Fitting a nanobody to a helix and a neighbouring strand

A protein surface that mixes hydrophobic side chains with exposed backbone poses a double problem: a binder must cover the nonpolar atoms while replacing the hydrogen bonds that the polar ones made with water. The site considered here, a short helix beside a strand, belonged to a putative Se/S carrier protein-like domain-containing protein from Eubacteriales.

The target sequence was: MPEYVVLFYTHSGAIKFDRKAKKKGCRAELMPVPRKLSSNCGVSAKIQLDGSIHELIDDEIEKIYLICEKEYQLTYSHE

The starting nanobody was: QVQLVESGGGLVQAGDSLRLSCAASGRTSSRLNMAWFRQAPGKEREFVAAINSRGTTTYYADSVRGRFTISKDNAKNTVNLRMNSLKSEDTAIYYCAATLLILELDPYDESNYAYWGQGTQVTVSS

All structures and binding effects described here, however plausible, were computed rather than measured. Residues were numbered sequentially along each chain, without an antibody numbering scheme.

The first variant carried p.Leu105Asn in the binder's CDR3 loop, where leucine had rested against target Gln73 and Thr75. It was predicted to bind more tightly than the starting design and became the current lead. Asn105 kept the Gln73 contact and hydrogen-bonded to the backbone of target Leu74, suggesting that an amide suited this exposed strand better than a hydrocarbon did.

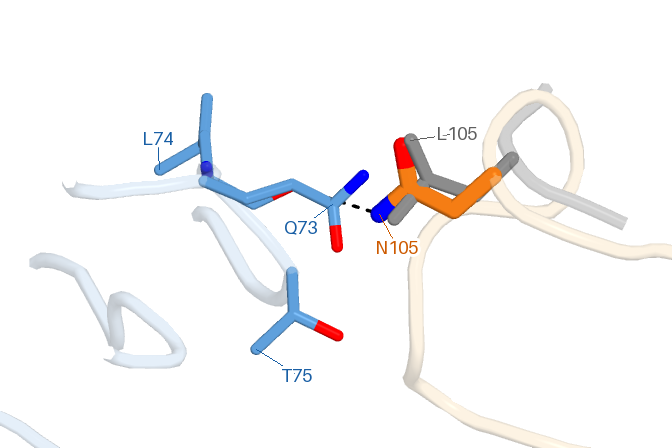
The p.Leu105Asn site, with the old side chain in gray, the new in orange, and target Gln73, Leu74 and Thr75 in blue. Throughout, dashed lines are the polar contacts of just the one model drawn; some don't hold up in repeat predictions, and the text doesn't count them.

Next, p.Leu101Tyr was paired with p.Ile102Leu. Leu101 had touched target His54, while Ile102 had lain along target Leu74, Thr75 and Tyr76, bonding backbone to backbone with Thr75. The variant was expected to bind more strongly, and both mutations were kept. Tyr101 packed against target Ile53 and His54 and hydrogen-bonded to Ser52 and the Ile53 backbone; Leu102 gave up only the Tyr76 contact. The ring's wider coverage may have helped, although neither mutation was tested alone.

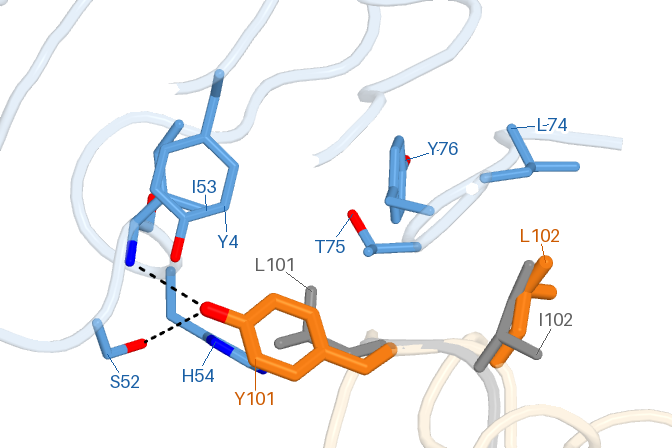
Mutations p.Leu101Tyr and p.Ile102Leu beside target Ser52 to His54 and Leu74 to Tyr76.

Another variant combined p.Arg27Phe, p.Leu100Arg, p.Leu102Pro and p.Ala114Lys. Arg27, in CDR1, had bonded to the backbone of target Ile57. Leu100 had touched target His54, Ile57 and Tyr76, Leu102 the strand, and Ala114 target His54. The computed outcome was a steep decline, and the mutations were discarded. No reliable binding arrangement emerged. Both a charge in a nonpolar patch and proline's missing backbone NH were possible causes.

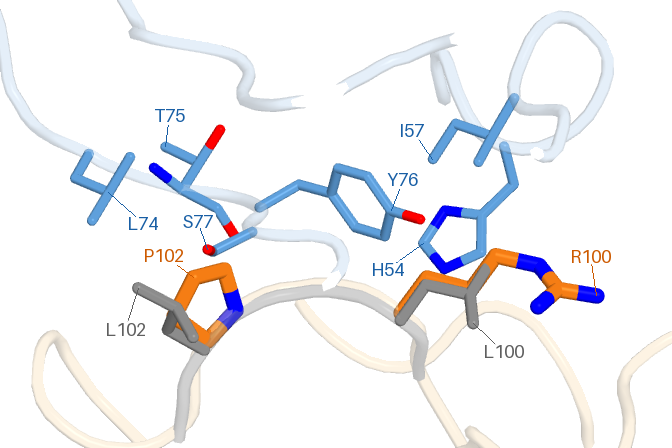
Mutations p.Leu100Arg and p.Leu102Pro laid onto the earlier pose, near target His54, Ile57, Thr75 and Tyr76.

The mutation p.Asp109Ser altered a CDR3 residue with no stable target contact. Affinity was estimated to be far below that of the current lead, which was retained. The variant could not be placed confidently on the target. Direct contacts did not explain this, though an effect on loop shape was conceivable.

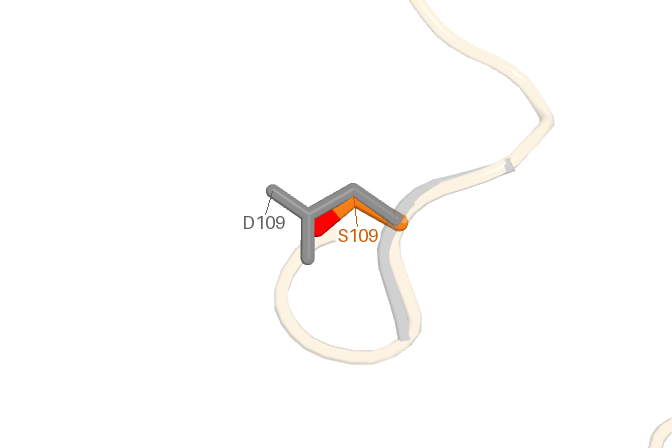
Mutation p.Asp109Ser laid onto the earlier pose, with no target residue close enough to draw.

The pair p.Leu102Met and p.Asn105Thr changed the binder residues lying along target Gln73 to Thr75. The prediction was strongly unfavorable, and neither was kept. The complex became poorly defined. Methionine's flexibility or threonine's shorter reach might have loosened the hold on the strand, but their effects could not be separated.

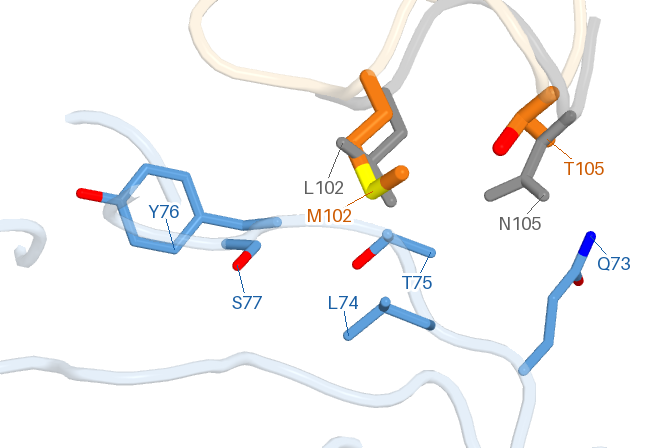
Mutations p.Leu102Met and p.Asn105Thr beside target Gln73 to Ser77.

The mutations p.Arg31Lys, p.Leu100Thr, p.Tyr101Leu and p.Leu102Phe came together. Arg31 had formed a salt bridge with target Asp59, hydrogen-bonded to Tyr76 and touched His78, while the others had spanned helix and strand. Relative to the current lead, predicted binding deteriorated sharply, and the set was dropped. With no dependable model of the complex, no single mutation could be blamed.

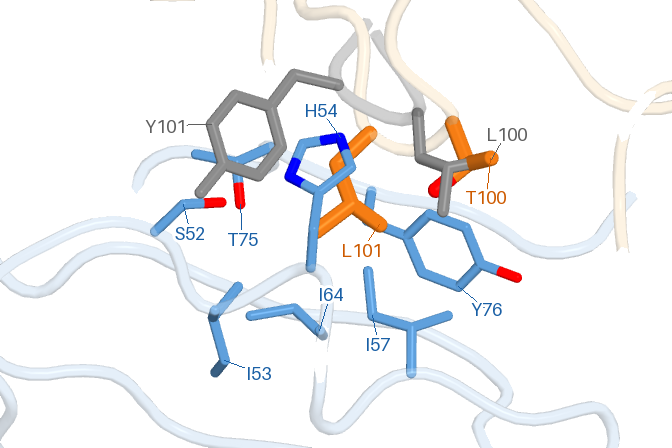
Mutations p.Tyr101Leu and p.Leu100Thr laid onto the earlier pose, near target Ile53, His54, Ile57 and Tyr76.

The mutation p.Leu100Tyr enlarged the side chain seated among target His54, Ile57 and Tyr76. This variant was predicted to bind more loosely and was set aside. Tyr100 kept the same partners, including a bond from its backbone to His54, but binder Tyr101 lost its bond to the target Ile53 backbone. The larger ring may have nudged its neighbour.

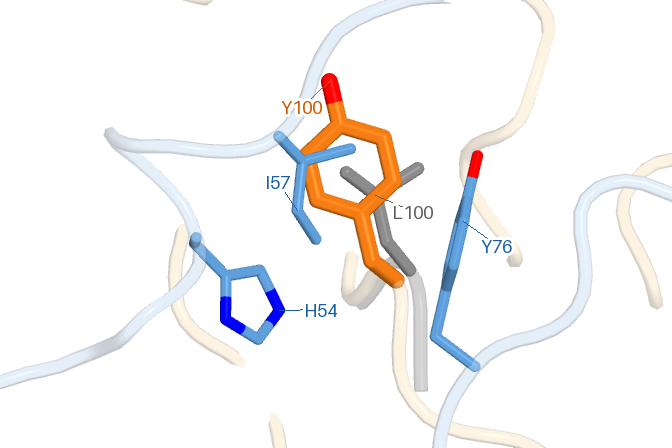
Mutation p.Leu100Tyr among target His54, Ile57 and Tyr76.

With p.Asn105Ser, a hydroxyl replaced the amide that had touched target Gln73 and bonded to the Leu74 backbone. The variant was expected to bind much less strongly, so asparagine stayed. No convincing placement was found. Serine was perhaps too short for either the packing that leucine had offered or the bond that asparagine made.

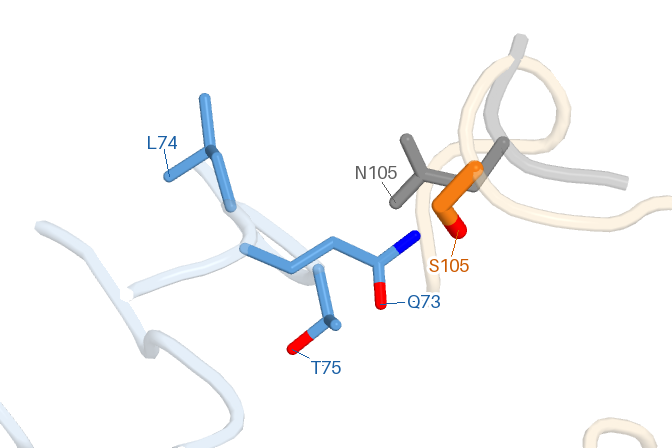
Mutation p.Asn105Ser beside target Gln73, Leu74 and Thr75.

In CDR1, p.Arg31Tyr replaced the arginine that had engaged target Asp59, Tyr76 and His78. The computed outcome was a large decline, and the current lead stood. The binder's position became uncertain. A rigid, neutral ring presumably could not reproduce arginine's flexible reach and charged, hydrogen-donating tip.

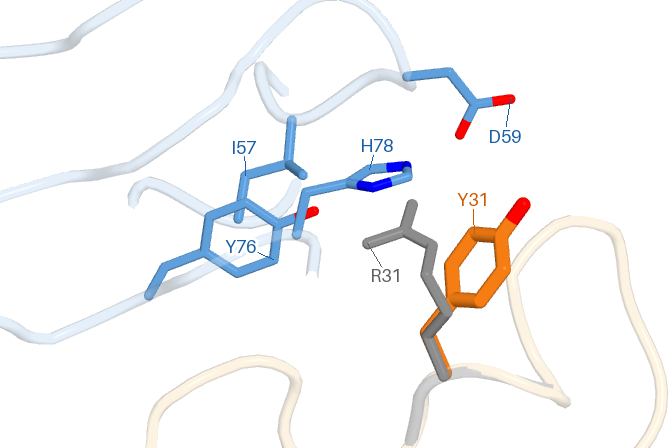
Mutation p.Arg31Tyr laid onto the earlier pose, near target Ile57, Asp59, Tyr76 and His78.

Nearby, p.Thr28Leu changed a binder residue that had made no lasting contact. Affinity was estimated to be higher, and this variant became the current lead. Leu28 packed against target Ile57, and binder Arg27 gained a hydrogen bond to the backbone of target His54. The longer, nonpolar side chain apparently covered hydrophobic surface that threonine had missed.

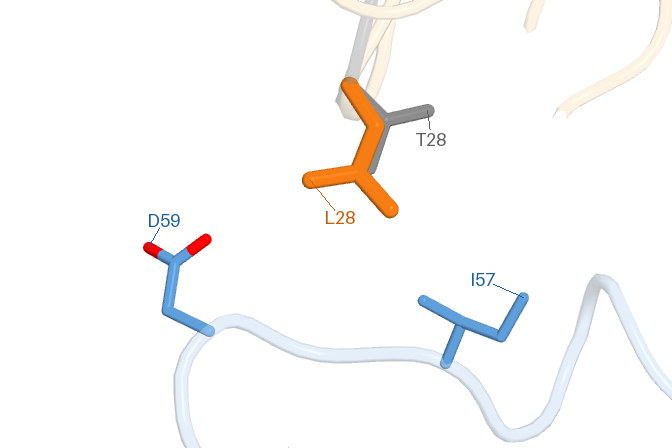
Mutation p.Thr28Leu near target Ile57 and Asp59.

The mutation p.Tyr101Asp replaced the ring that had covered target Ile53 and His54 and bonded to the Ile53 backbone. The prediction was strongly unfavorable, and tyrosine was retained. Modelling yielded no trustworthy complex. A small carboxylate probably offered little packing and was costly to strip of water beside an isoleucine.

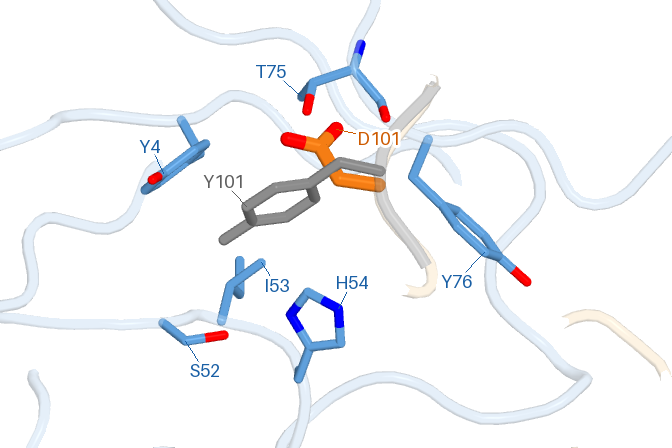
Mutation p.Tyr101Asp laid onto the earlier pose, near target Tyr4, Ile53, His54 and Thr75.

The pair p.Thr99Ser and p.Leu100Tyr altered a threonine hydrogen-bonded to target His54 and the leucine against target His54, Ile57 and Tyr76. Predicted binding deteriorated greatly, and both were discarded. The new residues kept those contacts, binder Leu28 reached target Asp58, and binder Arg31 gained a bond to target His78. However, binder Arg27 lost its bonds to the target backbone. Since p.Leu100Tyr alone had cost less in an earlier lead, serine may have added to the damage.

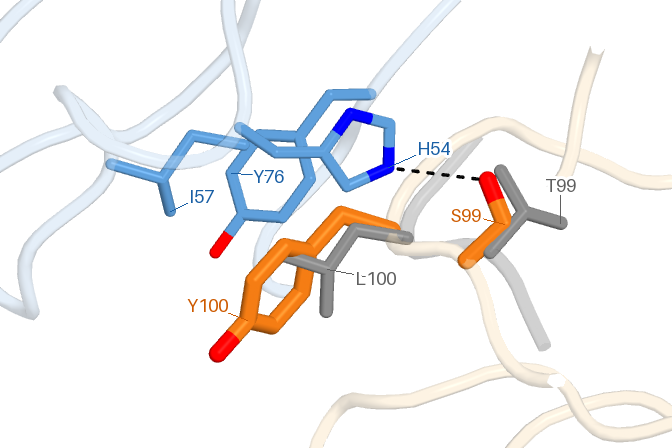
Mutations p.Leu100Tyr and p.Thr99Ser beside target His54, Ile57 and Tyr76.

The mutation p.Arg31Thr shortened a residue that, in the current lead, lay against target His78 and bonded to its backbone. The variant was predicted to bind far more loosely and was dropped. Thr31 only grazed His78, and binder Arg27 lost its bond to target His54. New packing of binder Leu28 on target Asp58 and Asp59 seemingly could not make up for arginine's reach.

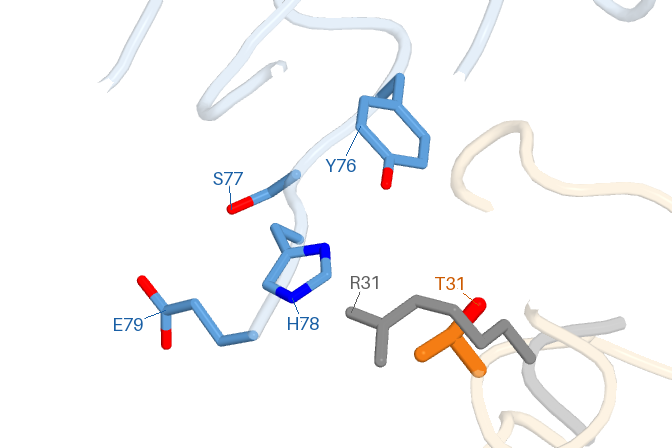
Mutation p.Arg31Thr beside target Tyr76 to Glu79.

With p.Thr99Ile, a nonpolar side chain replaced the threonine bonded to target His54. The variant was expected to bind much less strongly and was not kept. It had no well-defined position on the target. Loss of the hydroxyl, added bulk, or both could have been responsible.

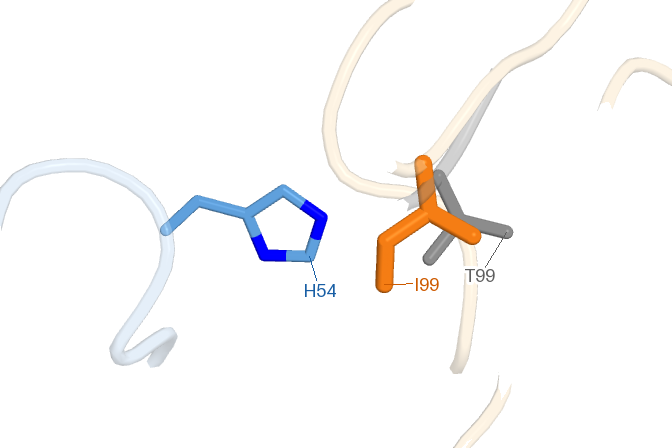
Mutation p.Thr99Ile laid onto the earlier pose, next to target His54.

Another variant joined p.Arg31Gln, p.Arg54Gln, p.Leu100Val and p.Leu102Arg. Arg31 had held target His78, the binder's Arg54 in CDR2 had brushed target Glu79, and the leucines had packed on helix and strand. The computed outcome was a severe decline, leaving the current lead unchanged. No credible complex was obtained. Disturbed leucine packing was one of several possible explanations.

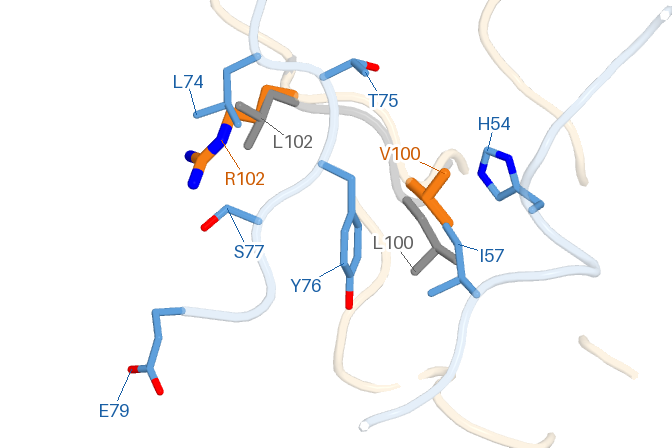
Mutations p.Leu102Arg and p.Leu100Val laid onto the earlier pose, near target His54, Ile57 and Leu74 to Ser77.

The mutations p.Leu28Ile, p.Tyr101Leu, p.Asn105Leu and p.Asn112Leu were then combined. Leu28 had touched target Ile57, Tyr101 target Ile53 and His54, and Asn105 target Gln73 and Leu74; Asn112 had no regular partner. Affinity was estimated to be far lower, and the set was rejected. Ile28 lost steady contact, Leu101 touched only target His54, which Leu112 merely skimmed, and Leu105 packed without a hydrogen bond. Binder Arg27 and Arg31 lost their bonds to the target backbone, although Arg31 gained a salt bridge to target Asp59. The losses probably accumulated.

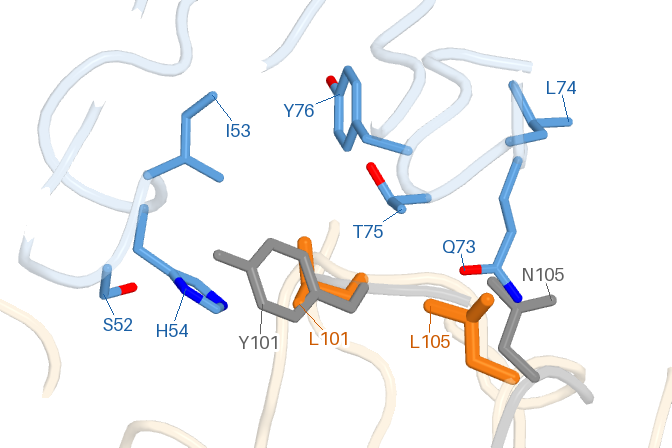
Mutations p.Tyr101Leu and p.Asn105Leu beside target Ser52 to His54 and Gln73 to Tyr76.

Within CDR3, p.Tyr101Phe was combined with p.Asp106Gly, p.Tyr108Gly and p.Asp109Ser. Of the old residues, only Tyr101 had consistently touched the target, at Ile53 and His54. The prediction was favorable, and all four mutations passed into the current lead. Phe101 lacked the bond to the Ile53 backbone but extended its packing to target Tyr4 and Thr75, while binder Arg31 settled against target Tyr76. The other new residues made no stable contact. Either ring packing or altered loop shape could have contributed. Notably, p.Asp109Ser had been very harmful alone, so its effect probably depended on context.

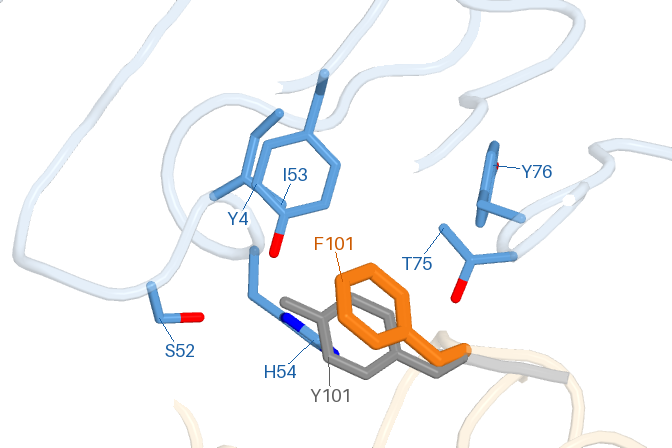
Mutation p.Tyr101Phe among target Tyr4, Ile53, His54 and Thr75.

The mutation p.Leu102Pro changed the residue that packed on target Leu74 and Thr75 and paired with the Thr75 backbone. Predicted binding deteriorated sharply, and leucine was kept. The binder could no longer be positioned reliably. Proline lacks an amide hydrogen and restricts backbone angles, so it probably disrupted pairing with the strand.

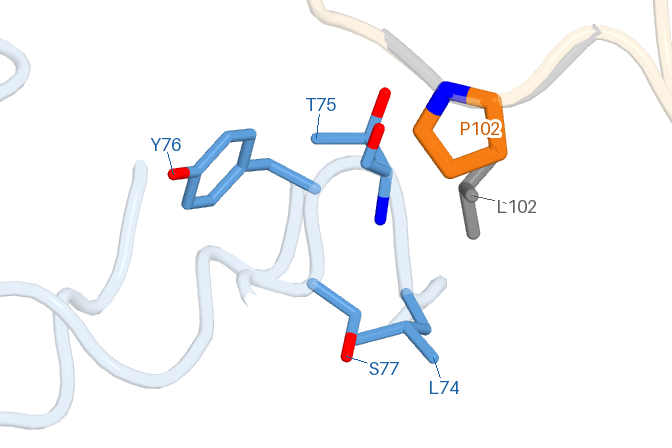
Mutation p.Leu102Pro laid onto the earlier pose, beside target Leu74 to Ser77.

The best design overall carried p.Thr28Leu, p.Leu101Phe, p.Ile102Leu, p.Leu105Asn, p.Asp106Gly, p.Tyr108Gly and p.Asp109Ser relative to the start. It was predicted to bind far better than the starting nanobody, with a confidently modelled interface.

Its sequence was: QVQLVESGGGLVQAGDSLRLSCAASGRLSSRLNMAWFRQAPGKEREFVAAINSRGTTTYYADSVRGRFTISKDNAKNTVNLRMNSLKSEDTAIYYCAATLFLLENGPGSESNYAYWGQGTQVTVSS

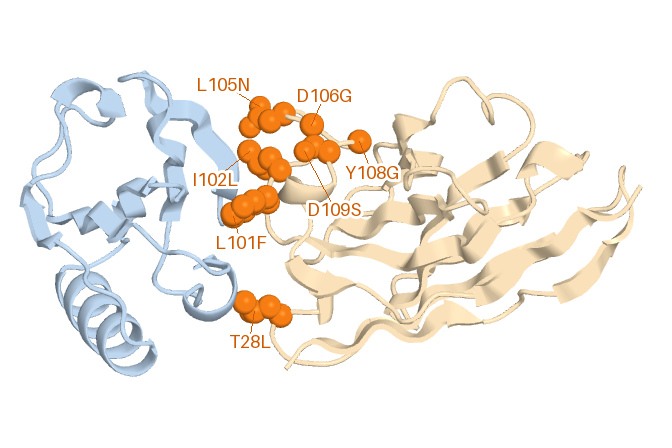
The whole final complex, with the target pale blue, the binder pale orange, and side chains that differ from the start as orange spheres.

Taken together, the predictions favored a CDR3 that surrounded target His54 and followed the adjacent strand. On the binder, this meant threonine at 99 to bond to that histidine, leucine at 100 to pack against it and target Ile57 and Tyr76, and probably an aromatic ring at 101, with Ala114 and Tyr115 also against the histidine. Along the strand, they favored leucine at 102, its backbone paired with target Thr75, and asparagine at 105 to reach the backbone of target Leu74. In CDR1, they favored leucine at 28 against target Ile57 and arginine at 31 beside target Tyr76 and His78, with Arg27 bonding to the target backbone.

The predictions disfavored isoleucine at binder position 99, tyrosine at 100, aspartate at 101, proline at 102, serine at 105, and tyrosine or threonine at 31. They also argued against treating a loop position such as 109 as freely changeable merely because it did not touch the target.